User: A lone aspartate follows two arginines in a loop of my target, an HTH arsR-type domain-containing protein. How does this antibody Fv meet that site?

Target: MAKATVLPERQRGVCCPPRLLLPAAKVDDLAELLKAIADPTRLQMVLALREASEPVCVCDFTAAFELSQPTVSHHMGKLREAGLVEASRRGIWTYYRLRRDLPAPVRRLIASLG

Starting Fv: VH: QVQLVQSGAEVKKPGASVKVSCKAFGYTFTDFGIHWVRQAPGQGLEWVGWIDPLDGDTNYAQKFQGRVTMTRDTSISTAYMELSRLRSDDTAVYYCARAFLYNLTLAIWGQGTMVTVSS VL: DIQMTQSPSSVSASVGDRVTIACRASESISSLLNWYQQRPGKAPQLLIYAASRLESGVPSRFSGSGSGTDFTLTINSLQPEDFATYYCQQYVVIRATFGGGTKLEIK

A model of the two together, with the target as the first chain:
């Protein structure tokens, strides 16, 4: 028989809080990243960008999501503000891709989605 | 106690090459990109390039394309920048810097390596 | 490349003064802008990231604002240790670019 675990008797009003792992400012930074991808439309956009071998044009997103170009640009703006995507232009066309310089923990998080 | 420690000052002649090292301490080396930034005496900061230590991918500023090579050795947590065909205007302090956490800011800097190119 | 223009190139000020430094990007960079402080002979140190967020350990007298193309670093009630050179830097793309710097000198 392995060693039995005995929990200490609880005392009303006395708490044993868990250790907090991140400083508050760093929790805020991570939370903003997570909020940027927590939207259903932006999540699908991130997944589409993850699977694409080439940058994806705004017009391809408008077609795929049946959204206006201003709406697609709004969502991509949120992802760009969060540091997840970068935009490039070729002529009048705007293209998006996931940033290749994302830290490995962020890349692993995105890889684990869906 | 995250830090980047760079190799010592170098004096080179025009036409030579220099290889500066940047050893990382206190974190998982392959998790974060390394940027190289230089500063000529009395001048501003100039981005040279970036390396992803995980797979060795790089991106160089256009003016250094063809003269700079960035590499790394993950077994000793060390990044390298080699600049060839040195000119006198390559005289500068060369910094390595690391992006931090979940943003792409340069929060951690090495102490700098002075490279002097003179005949 | 995205060009970053800082103004002024130098400022003379006294301890206790309020100083404002401007940075303008050649195209929209959203809020993906950093501010660095560099004391003579030292490596740059991050002050502000994401245009307005203070790095850990930075005194609250430093603040940043702006988005898009126009950004401002403000230092309230200057202290002797604040006399340094300040740089903005965009990080909207991997090819980072820096402003030309603003040297803050004691009057």
């Amino acid at each position: 028989m392995a060693k039995a675990t005995v929990l200490p008797e609880r005392q009303r009003g006395v708490c044993c809080p868990p250790r907090l792992l991140l400083p508050a400012a760093k929790v805020d930074d991570l939370a903003e990243l997570l909020k940027a991808i927590a939207d259903p439309t932006r999540l699908q956009m991130v997944l589409a960008l993850r699977e694409a071998s080439e940058p994806v044009c705004v017009c391809d997103f408008t077609a795929a999501f049946e959204l206006s170009q201003p709406t697609v640009s709004h969502h991509m703006g949120k992802l760009r503000e969060a540091g997840l995507v970068e935009a490039s232009r070729r002529g009048i066309w705007t293209y998006y891709r996931l940033r290749r310089d994302l830290p490995a923990p962020v890349r692993r998080l995105i890889a684990s989605l869906g | 106690q995250v830090q980047l420690v760079q190799s010592g000052a170098e004096v080179k002649k025009p036409g030579a090459s220099v290889k500066v090292s940047c050893k990382a301490f206190g974190y998982t080396f392959t998790d974060f990109g390394i940027h190289w930034v230089r500063q000529a005496p009395g001048q501003g900061l100039e981005w040279v390039g970036w390396i992803d230590p995980l797979d060795g991918d790089t991106n160089y500023a256009q003016k250094f394309q063809g003269r700079v090579t960035m590499t790394r050795d993950t077994s000793i947590s060390t990044a390298y920048m080699e600049l060839s065909r040195l000119r006198s205007d390559d005289t500068a302090v060369y910094y390595c810097a690391r992006a931090f956490l979940y943003n792409l800011t340069l929060a951690i800097w090495g102490q700098g390596t002075m490279v002097t190119v003179s005949s | 490349d995205i060009q970053m223009t800082q103004s002024p190139s130098s400022v003379s000020a006294s301890v206790g003064d309020r100083v404002t430094i401007a940075c303008r990007a050649s195209e929209s960079i959203s809020s993906l802008l950093n501010w660095y402080q560099q004391r003579p002979g030292k490596a740059p140190q991050l002050l502000i990231y994401a245009a307005s967020r203070l790095e850990s350990g930075v005194p609250s007298r430093f603040s940043g604002s702006g988005s898009g193309t126009d950004f401002t670093l403000t230092i309230n009630s200057l202290q002797p240790e604040d006399f340094a050179t300040y740089y903005c830097q965009q990080y909207v793309v991997i090819r980072a670019t820096f402003g030309g710097g603003t040297k803050l000198e004691i009057k």

Reply: All structures and binding effects here are computed predictions, not measurements. H: and L: mark the heavy and light chains, target residues have no prefix, and numbering is sequential along each chain.

That aspartate, D101, lies against H:W50, H:L104 and L:I94. Nearby, H:D31, H:D52 and H:D57 pair with R108, R107 and R100 respectively. The light chain also reaches D29, R80, E81 and R99.

User: What happens with H:D31→W and L:L32→T?

Reply: This mutant ranks far worse than the start, which remains the incumbent. H:D31 has a backbone hydrogen bond to A104 besides its salt bridge, and L:L32 rests on E81. Tryptophan removes the charge facing R108, a plausible cost, but no reliable pose emerges.

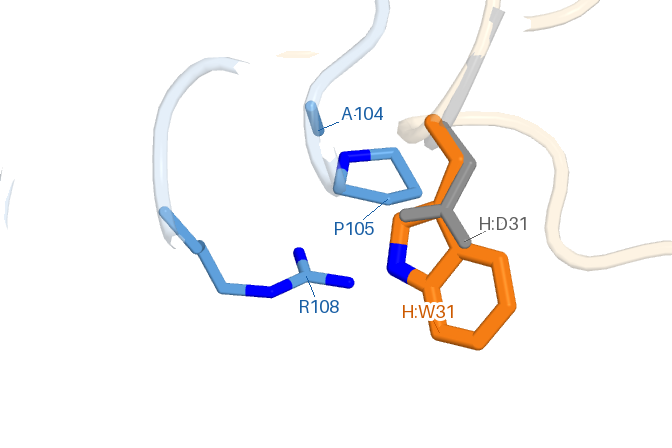
H:D31→W is overlaid on the earlier pose near A104, P105 and R108, with the old side chain gray, the new orange and target residues blue. In every panel, a dashed line is a polar contact in that particular model; the text counts only contacts that most of the models share.

User: And L:I29→L with L:L32→Y?

Reply: It comes out far behind in the prediction. L:I29 only grazes R80, and tyrosine may be too bulky for leucine's place against E81. The mutant's placement is too uncertain to tell.

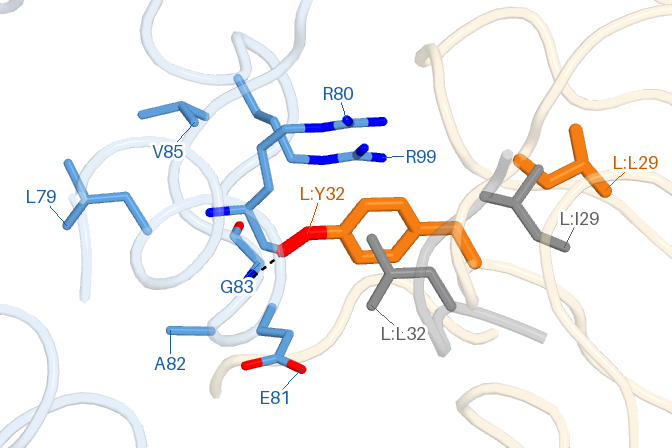
L:I29→L and L:L32→Y are shown near R80, E81 and R99.

User: What about L:L32→M and L:I94→V?

Reply: The ranking is about level, so the incumbent stays. Methionine leans on R80 instead of E81, while valine keeps the D101 contact and adds a backbone hydrogen bond to E86. Elsewhere, H:T58 gains a bond to R100 and L:S28 loses its bond to R80, so the changes may cancel.

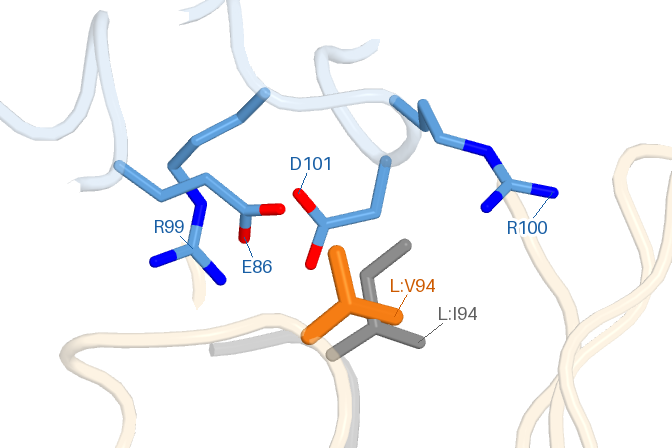
L:I94→V is shown with E86, R99, R100 and D101.

User: How do L:R53→K and L:V93→S fare?

Reply: They rank far better, and this mutant becomes the incumbent. Arginine pairs with D29 alone, whereas lysine bridges D29 and E32, and H:Y102 now also rests on D29. Serine, like valine, only brushes E86 and R99. A better charge match to the acidic helix is plausible, though neither edit is isolated.

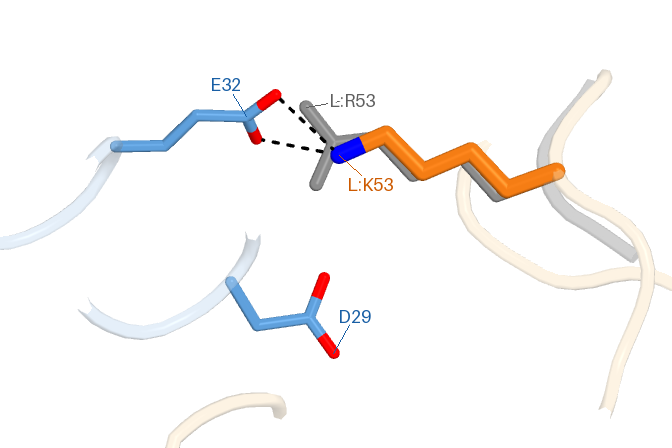
L:R53→K is shown beside D29 and E32.

User: What of H:D31→M with L:K53→R?

Reply: The calculation strongly disfavors it. No dependable pose results, but methionine cannot replace the salt bridge to R108, and the lysine spanning D29 and E32 is gone. Since the start docks with L:R53, suspicion leans toward the loss of H:D31.

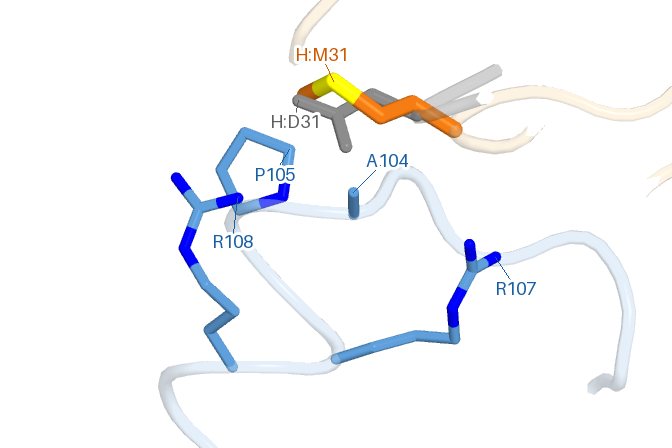
H:D31→M is shown near A104, P105, R107 and R108.

User: And H:F32→A with L:V92→Y?

Reply: This pair is predicted to bind far worse. Alanine gives up phenylalanine's packing against P103. Tyrosine keeps valine's contacts and adds a hydrogen bond to R80, but L:S28 loses its own, and H:Y102 leaves D29. The losses apparently outweigh the gain.

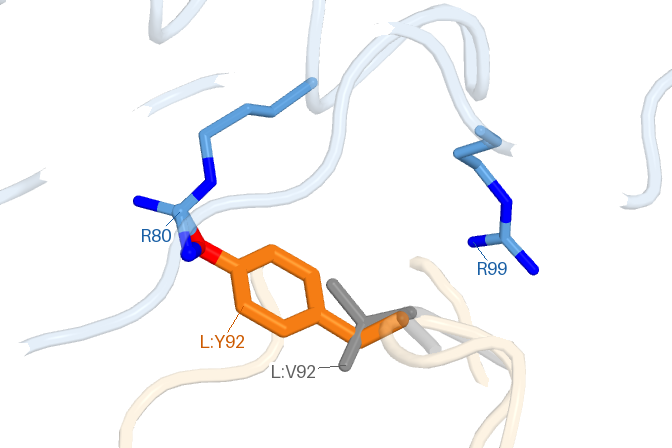
L:V92→Y is shown with R80 and R99.

User: How about H:W50→L and L:K53→N?

Reply: They fall far behind in the prediction. Tryptophan's broad ring covers R100 and D101, and lysine complements D29 and E32. A smaller side chain and a neutral one probably serve these patches poorly, although there is no trustworthy pose to inspect.

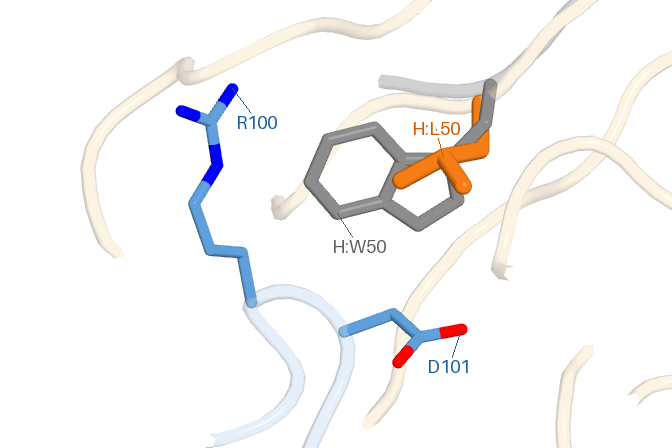
H:W50→L is shown beside R100 and D101.

User: What do H:L101→P and L:Y91→D do?

Reply: The mutant ranks worse. Leucine lies against P103 and P105, which proline merely skims, while L:D91 retains the backbone hydrogen bond to R99. Thinner nonpolar packing may contribute, but either edit could be responsible.

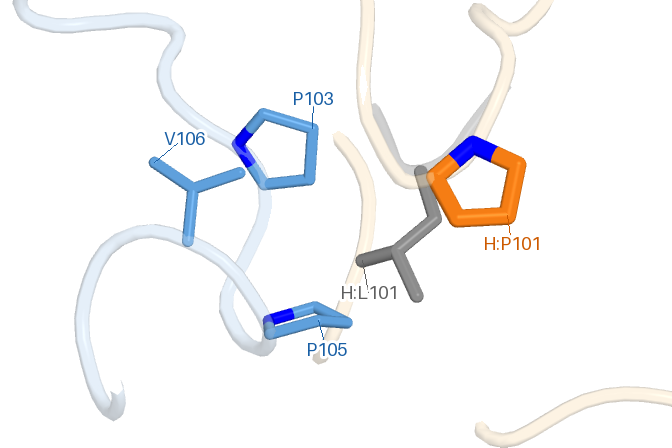
H:L101→P is shown near P103, P105 and V106.

User: And L:Y91→D with H:N103→T?

Reply: This is also disfavored by the calculation. Threonine touches D29 without asparagine's hydrogen bond. L:D91 gains a salt bridge to R99, but L:V92 loses its backbone bond there. Both mutants carrying L:D91 trail, which casts doubt on it without isolating it.

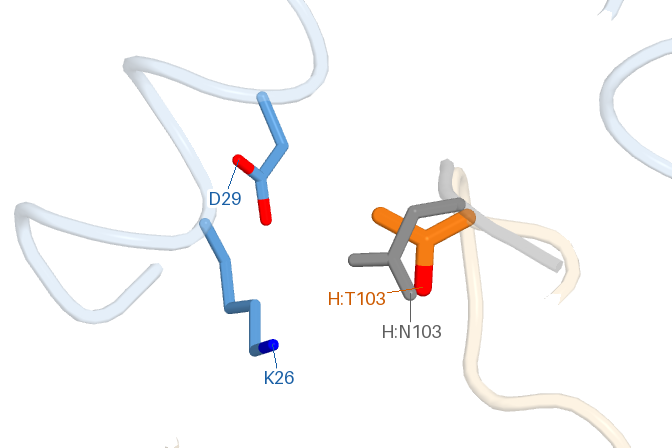
H:N103→T is shown with K26 and D29.

User: What about H:L104→E and L:Y49→A?

Reply: Predicted binding is far worse. H:L104 nestles against R99, D101, L102 and P103, and L:Y49 hydrogen-bonds to D29. The mutant cannot be placed with confidence, but glutamate would bring like charge toward D101, and alanine lacks tyrosine's ring and hydroxyl.

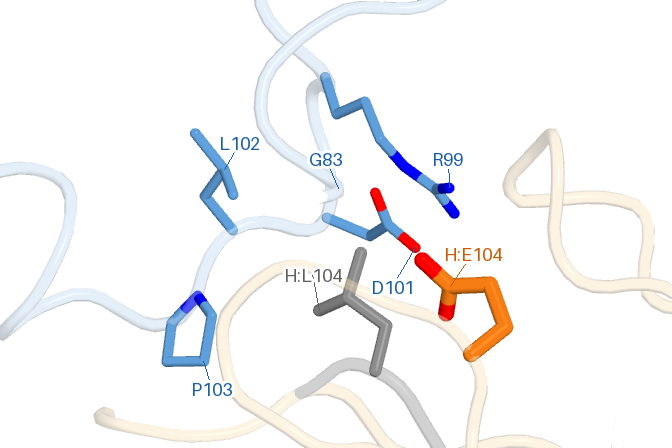
H:L104→E is overlaid on the earlier pose near G83, R99, D101, L102 and P103.

User: How do H:A99→P and H:F100→H compare?

Reply: They come out ahead in the prediction, and both are carried forward. The contacts do not explain why: neither alanine nor proline steadily touches the target, and histidine trades packing against K26 for a glancing approach to P103. Proline might help shape the loop.

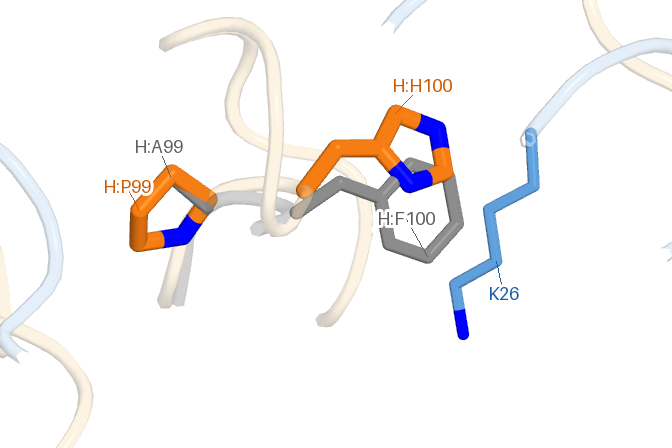
H:A99→P and H:F100→H are shown with K26.

User: And H:L104→I with L:S93→Q?

Reply: It ranks worse than the new incumbent. Isoleucine keeps R99, D101 and L102 but loses G83, and H:L101 slips off P103. Glutamine preserves serine's backbone bond to R99. Leucine's shape may therefore matter, though glutamine could share the blame.

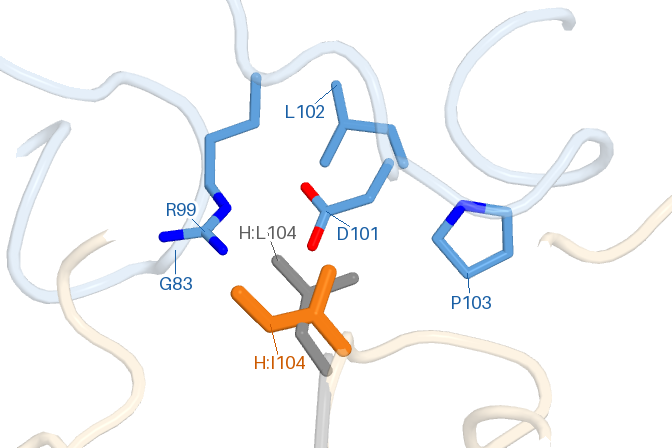
H:L104→I is shown among G83, R99, D101, L102 and P103.

User: What happens with H:Y102→D and H:L104→W?

Reply: The mutant is heavily disfavored by the calculation. Aspartate exchanges tyrosine's packing against D29 and L30 for a salt bridge to K26. Tryptophan leaves G83, R99 and D101 for L33, P103 and V106, and H:N103 loses its bond to D29. The new contacts seem a poor substitute for the original fit.

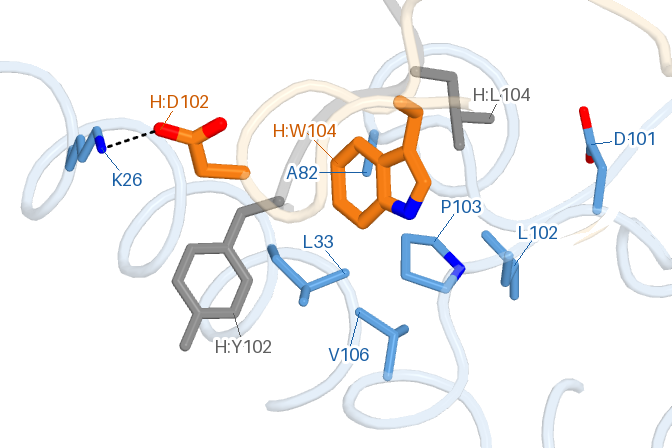
H:Y102→D and H:L104→W are shown near K26, L33, L102, P103 and V106.

User: What of H:H35→Y with H:Y102→N?

Reply: It comes out behind in the prediction. H:Y35 hydrogen-bonds to D101, which histidine hardly reaches, and H:N102 bonds to the D29 backbone while still touching D29 and L30. However, H:N103 loses its D29 bond and H:L104 leaves G83, so the additions may come at their neighbors' expense.

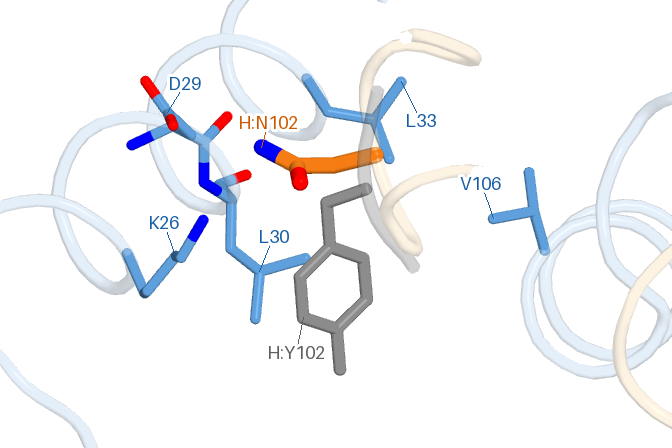
H:Y102→N is shown near D29, L30, L33 and V106.

User: And L:S30→G with L:A96→R?

Reply: The calculation favors this mutant, making it the incumbent. Alanine has no lasting target contact, while arginine forms a salt bridge with D101, despite lying near the positive R99. Glycine, like serine, makes little contact, but L:S31 gains a backbone bond to E81. Either change could help.

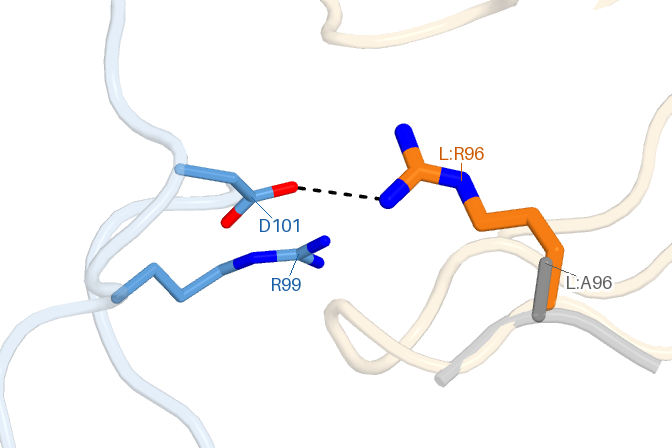
L:A96→R is shown with R99 and D101.

User: How about H:H35→I and H:D52→N?

Reply: They are predicted to bind worse. Isoleucine loses histidine's faint contact with D101, and asparagine loses the salt bridge to R107. Asparagine is close to aspartate in size, so the missing charge is a likely cause.

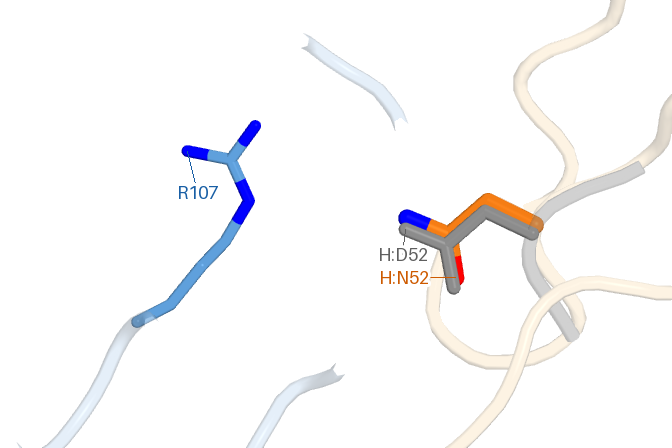
H:D52→N is shown with R107.

User: Which design ranks best overall?

Reply: The incumbent carrying H:A99→P, H:F100→H, L:S30→G, L:R53→K, L:V93→S and L:A96→R. It ranks far better than the start, and its interface is confidently predicted.

Its sequence: VH: QVQLVQSGAEVKKPGASVKVSCKAFGYTFTDFGIHWVRQAPGQGLEWVGWIDPLDGDTNYAQKFQGRVTMTRDTSISTAYMELSRLRSDDTAVYYCARPHLYNLTLAIWGQGTMVTVSS VL: DIQMTQSPSSVSASVGDRVTIACRASESIGSLLNWYQQRPGKAPQLLIYAASKLESGVPSRFSGSGSGTDFTLTINSLQPEDFATYYCQQYVSIRRTFGGGTKLEIK

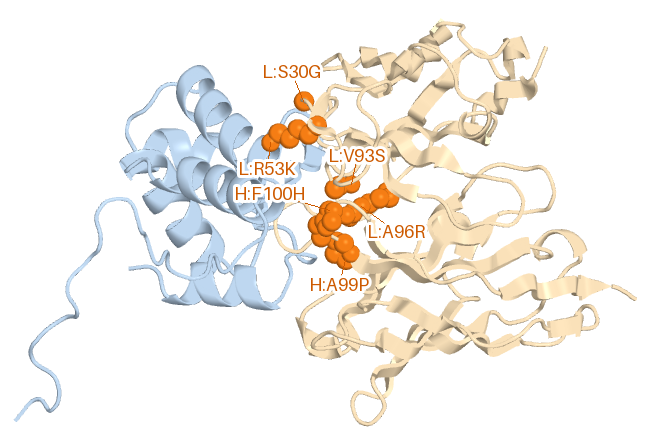
The whole final complex is shown with the target pale blue, the binder pale orange and side chains that differ from the start as orange spheres.

User: What does this target want from a binder?

Reply: The predictions favor matched charges around snug packing, though paired edits leave individual credit uncertain. Acids at H:31, H:52 and H:57 meet R108, R107 and R100, while arginine at L:96 meets D101. The stretch from R99 to P105 suits aromatic rings at H:32 and H:50 and leucines at H:101 and H:104.

Around D29, the favored set is H:Y102 for packing, with H:N103 and L:Y49 for hydrogen bonds. Lysine at L:53 accompanies a large gain, although its salt bridges are absent from the final model. The light-chain loops add backbone hydrogen bonds to R80, E81, E86 and R99, with leucine or methionine tolerated at L:32.

The predictions disfavor mutants that neutralize H:D31 or H:D52, shrink the aromatics named here, put aspartate at L:91, or change the charge, size or branching of H:L104. An added hydrogen bond or salt bridge is not expected to be enough when the surrounding fit is disturbed.